Binder design against a HepT-like domain-containing protein

Target, a HepT-like domain-containing protein from Clostridia: MSKEKISAYLSLIGDLEDKMSFIENIARKINSLGQEISRISGKIPEEKLMALAGYLHHFYTGIEDILARIIKTVDGYMPRSGDWHSELLYVSSRKTPGVRPAIISAELQEILSDYKAFRHLYRHAYTKELRWKKIEHLALNIQDVWMAFKKSIGAIIQFLQKIINKLEKNEF

Starting binder: MTIREALKEFAELFKEFDEEIAEVMRALAEIDDDEEYERRFEEIMRAGGREYHMLRNILEILREKRREARR

A model of the two together, with the target as the first chain:
């Protein structure tokens, strides 16, 4: 049992590092494309807006996967269908007493809520509703958002590593 | 390092975000009488609730290490 818990936390850390690397690449593409679009005079090509929308969708899906993976492994929470998905950002912004600190700040929760809202809209929108003015803040702020999230996940990884180190290094 | 010393270190780690749980760890670590310690340990393990999930995991691992050391 105890070795299984340590192994689960180590596996989680490896998974988080892999997922973070993937999302970082998406964030870079969002930043590059957003900067390109911001310099366009006149009508913005539909193809660029569609590509940006797709990257923004994948970005938030990646964020959601990371948060869900942490909560499932660390909190041991077995949510009923639908409940924790609707509250994932909120749960992530709160400590779980006796378990872990908050994963993200309340400020980051609010910022990420805009990305969540866009993903919902993207799944139901037609291209005629996709306008640069509506999504430019998501694209142009992406590096600041990513760095805040990366710092947050890094802090959780460090917390887990401290737990593991204290458990493994203590001979009784 | 004793289990009690380990608990004090975990208490220091937890006080950064959860002073209440850190005090539970500290209070357990300061119980000198072995029978009182075990009663309190078991009380915490039986309390339930998802808010103490990590604390129970730590205590379970420390108990297992103690049992292995006695073999």
């Amino acid at each position: 049992m105890s070795k299984e818990k340590i192994s689960a936390y180590l596996s989680l850390i490896g998974d988080l590092e892999d997922k973070m690397s993937f999302i970082e690449n998406i964030a870079r593409k969002i930043n590059s494309l957003g900067q390109e679009i911001s310099r366009i005079s006149g009508k913005i090509p539909e193809e660029k807006l569609m590509a940006l929308a797709g990257y923004l969708h994948h970005f938030y899906t990646g964020i959601e996967d990371i948060l869900a993976r942490i909560i499932k492994t660390v909190d041991g929470y077995m949510p009923r269908s639908g409940d924790w998905h609707s509250e994932l950002l909120y749960v992530s912004s709160r400590k779980t007493p006796g378990v872990r600190p908050a994963i993200i700040s309340a400020e980051l929760q609010e910022i990420l809520s805009d990305y969540k809202a866009f993903r919902h809209l993207y799944r139901h929108a037609y291209t005629k509703e996709l306008r640069w003015k509506k999504i430019e803040h998501l694209a142009l702020n992406i590096q600041d958002v990513w760095m805040a999230f990366k710092k947050s996940i890094g802090a959780i990884i460090q917390f887990l590593q401290k737990i593991i180190n204290k458990l493994e290094k203590n001979e009784f | 390092m004793t289990i009690r010393e380990a608990l004090k270190e975990f208490a220091e780690l937890f006080k950064e975000f959860d002073e209440e749980i850190a005090e539970v760890m500290r209070a357990l670590a300061e119980i000198d009488d072995d029978e009182e310690y075990e009663r309190r340990f078991e009380e915490i393990m039986r309390a339930g609730g998802r808010e103490y999930h990590m604390l129970r995991n730590i205590l379970e691992i420390l108990r297992e290490k103690r049992r292995e050391a006695r073999r």

All structures and binding outcomes here are computed predictions, not measurements.

1. With E51→F + L62→K, the binder is predicted to bind far less tightly than the starting design, our first baseline. Binder loop residue E51 rests against target P97, and L62, in helix 4, against target F172. The variant cannot be placed reliably on the target. Lysine plausibly suits an aromatic neighbour less well than leucine does, but either replacement could be responsible.

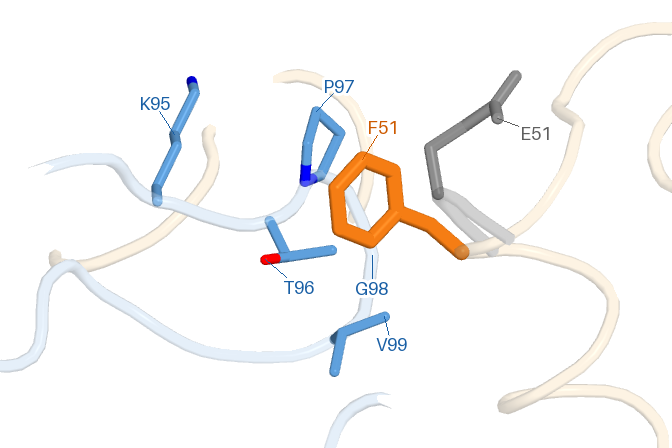
E51→F laid onto the baseline pose near target P97 and G98, with the old side chain gray, the new one orange and target residues blue. Dashes in these pictures mark polar contacts in a single prediction; the text counts only contacts that most of the models share.

2. M1→F + E9→V + R50→H raises a flag: a predicted affinity loss. In the baseline, helix 1 residue E9 forms a salt bridge with target K166, while loop residues M1 and R50 graze target E171 and F172 and meet target Y77, respectively. The new pose is uncertain, but valine cannot keep the charge pair, which may contribute.

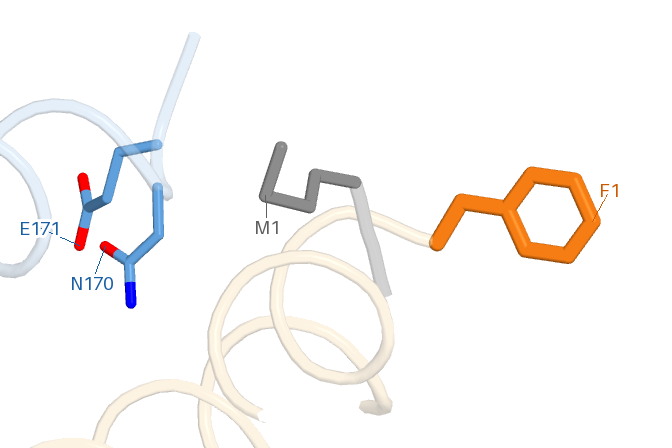
M1→F beside target N170 and E171.

3. Predicted affinity following E51→I + N57→Y turns out much lower. Binder N57, in helix 4, hydrogen-bonds to target Y9, and a bulky tyrosine may not fit where the short amide does. With no dependable pose, and E51 also replaced beside target P97, the cause stays open.

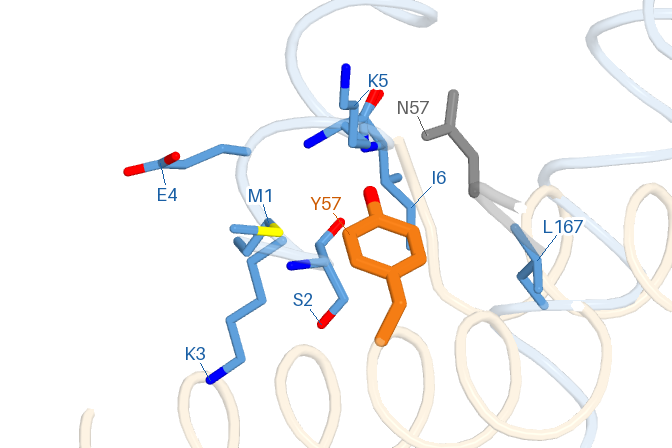
N57→Y laid onto the baseline pose near target S2, K5 and I6.

4. The modelled interaction between the target and the F10→I + F17→Y variant benefits. Both positions lie in helix 1. Y17 keeps the old ring's contacts with target V99, R100, P101 and F159 and adds a hydrogen bond to the V99 backbone. The smaller I10 retains target K166 and L167 but loses I163. The added bond is a plausible source of the gain, though neither replacement is tested alone. This design becomes the baseline.

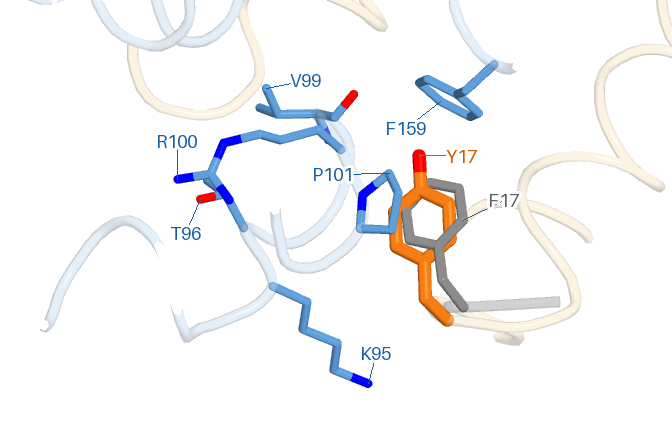
F17→Y among target V99, R100, P101 and F159.

5. With I3→S + L55→Y + I61→L, the binder is expected to bind far less tightly. In the baseline, I3 in helix 1 touches target F172; in helix 4, L55 meets target G98, and I61 meets target S2, K5, I6 and L167. No reliable pose emerges, so lost nonpolar surface, added bulk and altered branching all remain possible causes.

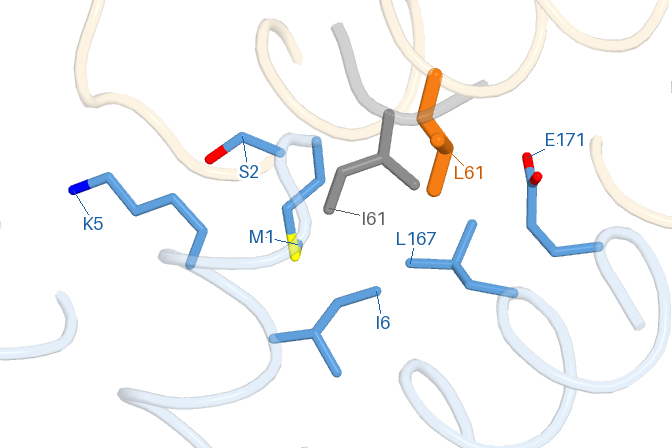
I61→L near target S2, K5, I6 and L167.

6. H53→R is flagged for a predicted loss of affinity. In helix 4, arginine keeps histidine's contacts with target D75 and G76 and adds a hydrogen bond to the target V74 backbone. Elsewhere, binder F14 shifts from target G98 to F159 and I163, and binder M54 loses target L160. These mixed changes do not explain the result, but an extra hydrogen bond evidently guarantees nothing.

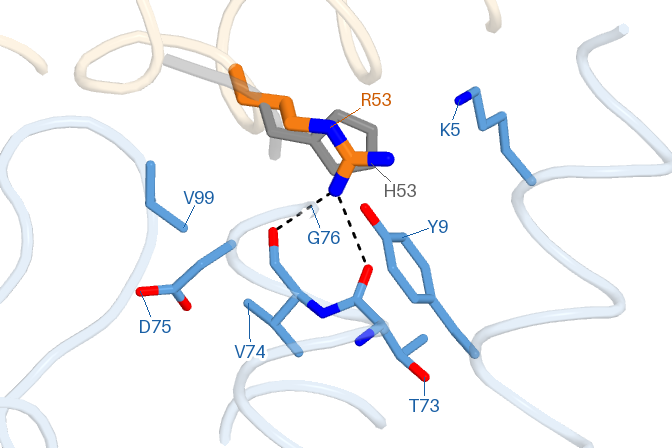
H53→R near target V74, D75 and G76.

7. Computed affinity following Y17→G + E64→Q turns out lower. Glycine keeps the backbone hydrogen bond to target K95 but gives up all the ring's packing. In helix 4, Q64 still hydrogen-bonds to target S2, although binder E60 loses its salt bridge to target K5. The missing ring seems the likelier cause.

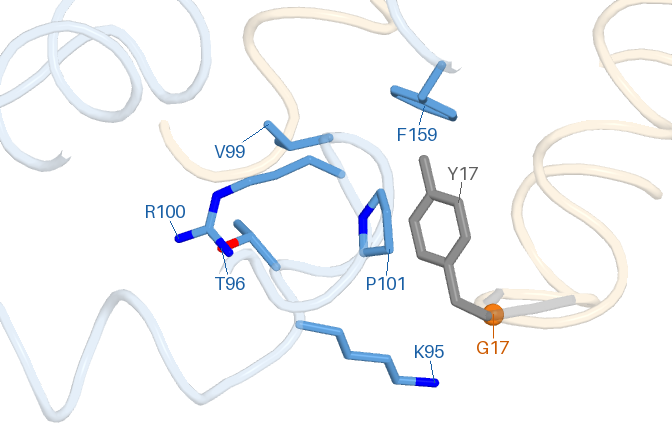
Y17→G beside target V99, R100, P101 and F159.

8. The predicted interaction between the target and the I58→F variant suffers. Binder I58, in helix 4, sits against target I163 and L167. Phenylalanine keeps both and reaches target Y9, but binder Y17 loses packing against target K95 and R100. The larger side chain may be nudging the rest of the interface out of place.

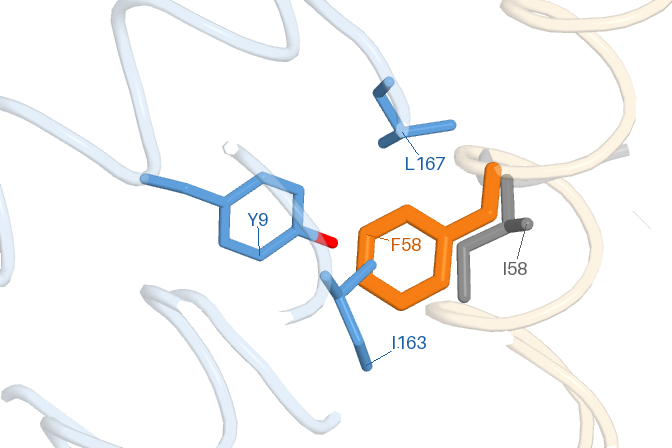
I58→F among target Y9, I163 and L167.

9. With L13→A + Y52→R + H53→N, the binder is predicted to hold the target much less tightly. In the baseline, helix 1 residue L13 lies against target K162 and I163, loop residue Y52 against target P97, and H53 against target D75 and G76. Trimming the leucine and removing both rings may cost packing, but the new pose is too uncertain to tell.

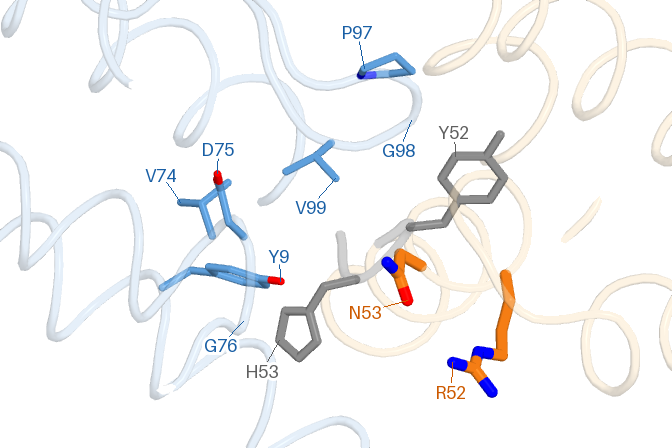
Y52→R + H53→N laid onto the baseline pose near target D75, G76 and P97.

10. The flag on L13→F + Y52→E is a large predicted affinity loss. The variant has no trustworthy placement. Phenylalanine may crowd target K162 and I163, while glutamate puts a charge where an aromatic ring, a good partner for proline, meets target P97.

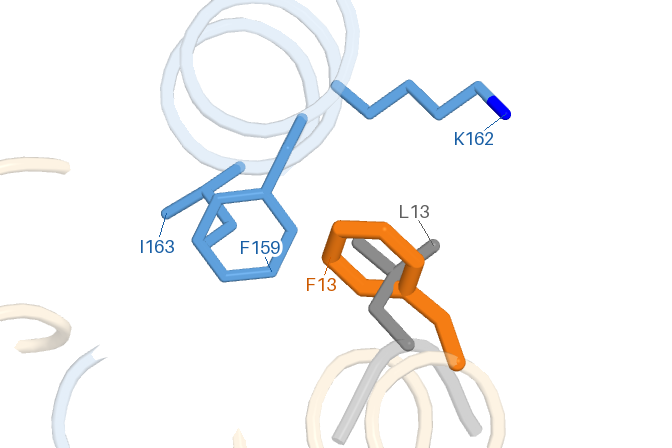
L13→F laid onto the baseline pose near target F159, K162 and I163.

11. Modelled affinity following R50→V + M54→S turns out far lower. Binder R50 only brushes the target, whereas M54, in helix 4, nestles among target Y9, V74, V99, L160 and I163. Small, polar serine probably leaves this hydrophobic patch uncovered, though there is no reliable pose to confirm it.

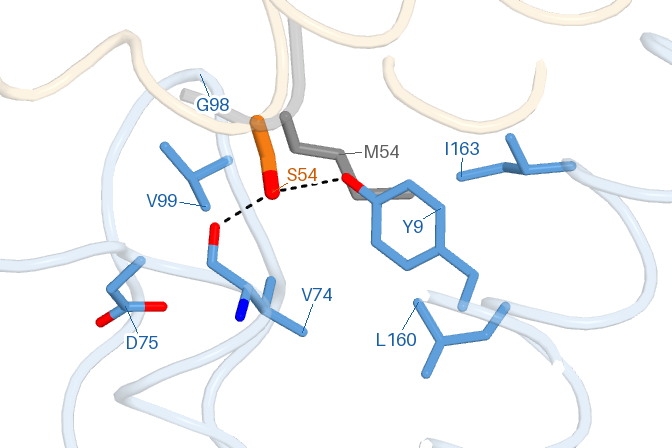
M54→S among target Y9, V74, V99, L160 and I163.

12. The computed interaction between the target and the A6→E + L13→I + D18→F variant suffers greatly. Binder loop residue D18 hydrogen-bonds to the target G98 backbone, which a phenylalanine side chain cannot do. The helix 1 replacements add charge near target K166 and alter branching beside target I163. The pose is unresolved, and these effects cannot be separated.

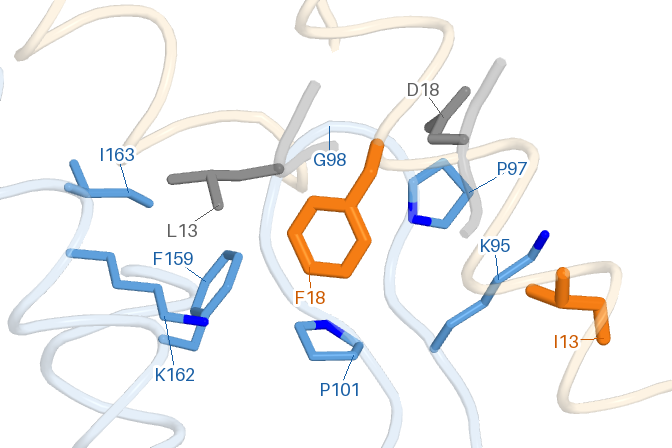
L13→I + D18→F laid onto the baseline pose near target P97, G98, K162 and I163.

13. With I3→V + L13→F + I61→Q, the binder is expected to bind much more weakly. No clear pose results. Valine shortens the side chain facing target F172, and glutamine brings a polar amide to target I6 and L167. L13→F recurs from design 10, which casts suspicion on it without isolating it.

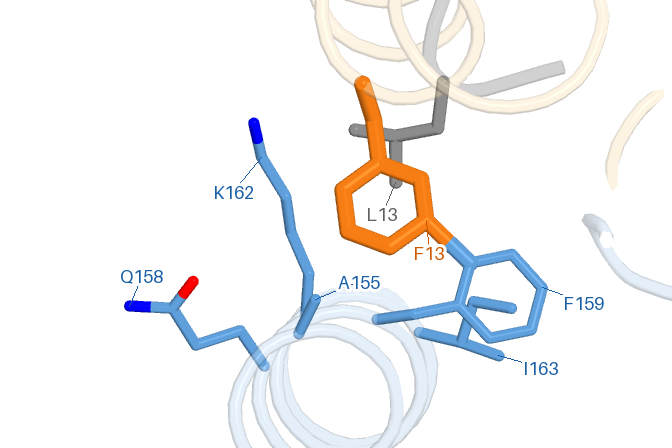
L13→F near target F159, K162 and I163.

14. E9→L + E64→K draws a flag for a large predicted drop in affinity. Leucine cannot form the salt bridge to target K166. Lysine replaces the glutamate bonded to target S2 and may be repelled by nearby target K5. Both are inferences, since the variant cannot be positioned with confidence.

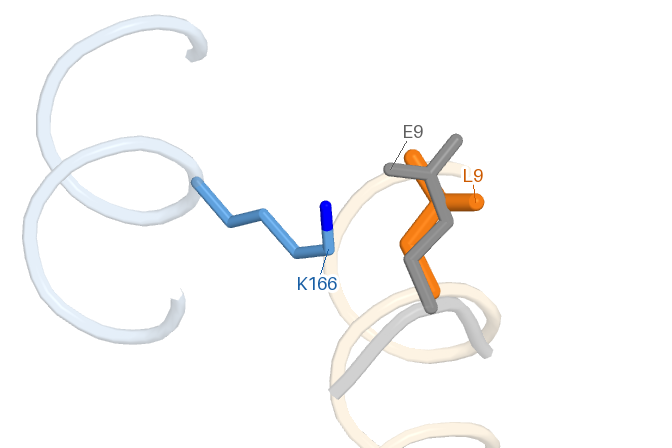
E9→L beside target K166.

15. Predicted affinity following H53→R + I61→V + R66→E turns out far higher. All three sit in helix 4. R53 hydrogen-bonds to the target T73 backbone, the smaller V61 keeps target S2, I6 and L167, and E66 grazes target F172 where R66 has no steady contact. Binder F14 again moves onto target F159 and I163. Because H53→R alone loses ground in design 6, the gain presumably needs one or both of its companions. This design becomes the baseline.

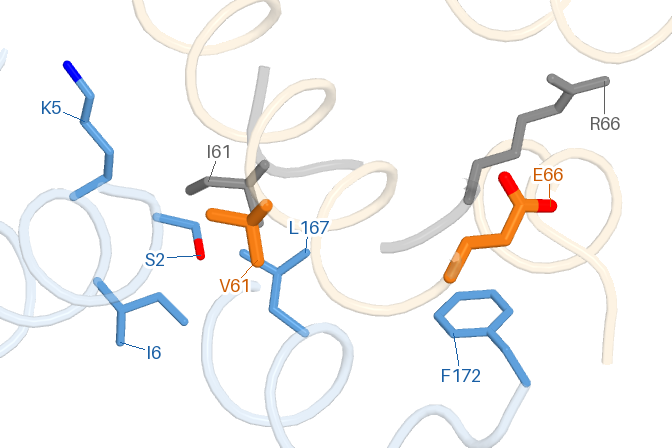
I61→V + R66→E with target S2, I6, L167 and F172.

16. The modelled interaction between the target and the F14→W + R50→K variant suffers badly. In helix 1, tryptophan keeps target F159 and I163 and also reaches G98 and V99, but binder D18 loses its hydrogen bond to target G98. K50 touches target Y77 and gives up arginine's salt bridge to target D75. The lost polar links may outweigh the extra packing.

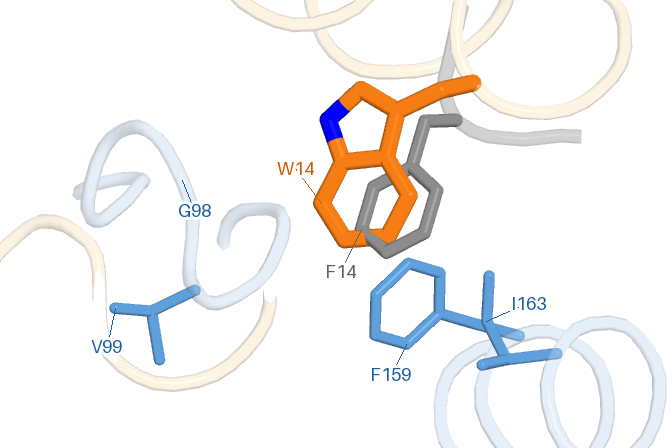
F14→W among target G98, V99, F159 and I163.

17. With F14→M, the binder is predicted to bind more tightly. Methionine keeps target F159 but loses I163, and binder K65 loses its hydrogen bond to the target L167 backbone. The contacts therefore do not explain the gain; a slimmer, flexible side chain may simply fit more easily. This design becomes the baseline.

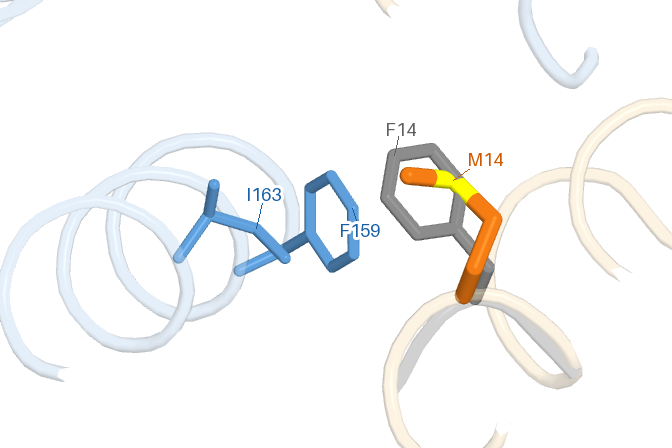
F14→M beside target F159 and I163.

18. Y17→E + M54→Q is flagged for a large predicted affinity loss. In the baseline, Y17 covers target R100, P101 and F159, and M54 covers target Y9, V74 and F159. The variant finds no convincing pose. As designs 7 and 11 also suggest, these positions probably need substantial nonpolar surface.

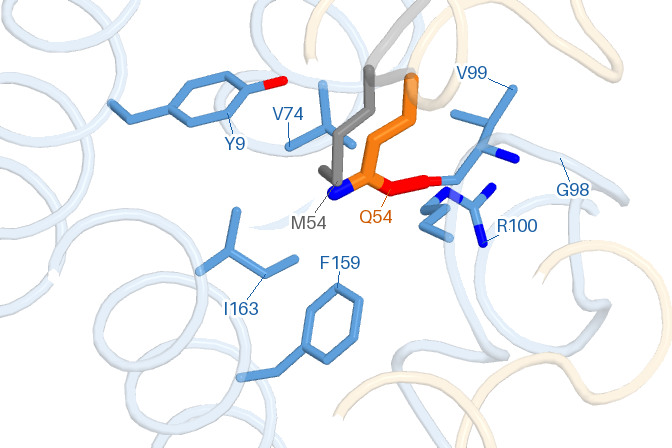
M54→Q among target Y9, V74 and F159.

The best binder overall is design 17, which carries F10→I + F14→M + F17→Y + H53→R + I61→V + R66→E. Its interface is modelled with confidence, and it is predicted to bind far better than the start.

Final binder: MTIREALKEIAELMKEYDEEIAEVMRALAEIDDDEEYERRFEEIMRAGGREYRMLRNILEVLREKEREARR

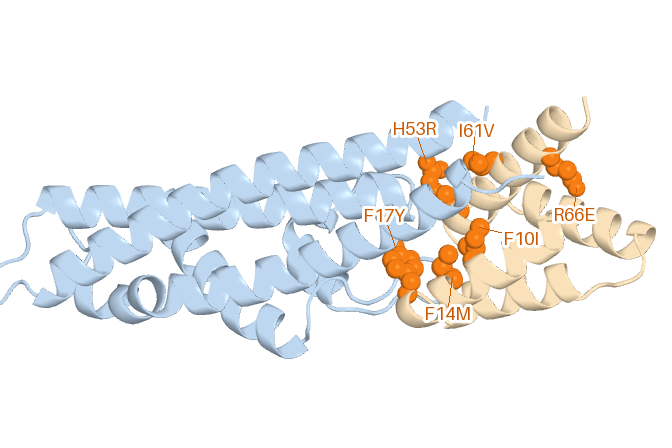
The final complex, with the target pale blue, the binder pale orange and the side chains that differ from the start as orange spheres.

The predictions favor a hydrophobic core supplied by binder helices 1 and 4. It includes tyrosine at 17 against target R100, P101 and F159, methionine at 54 against target Y9 and V74, and moderately sized side chains (L13, M14, I58 and V61) along target F159, I163, L167 and I6.

Around this core, they favor keeping complementary charges: binder E9 with target K166, binder R50 with target D75, and binder E60 with target K5. Hydrogen bonds from binder D18, R53, N57 and E64 reach target G98, T73, Y9 and S2, respectively.

They disfavor small or polar side chains in the core, extra aromatic bulk at binder position 58 and perhaps 13 and 14, and replacements that break the surrounding polar links. The preferences for methionine over phenylalanine at 14 and isoleucine over phenylalanine at 58 rest on single replacements; most others come from combined changes and are less certain.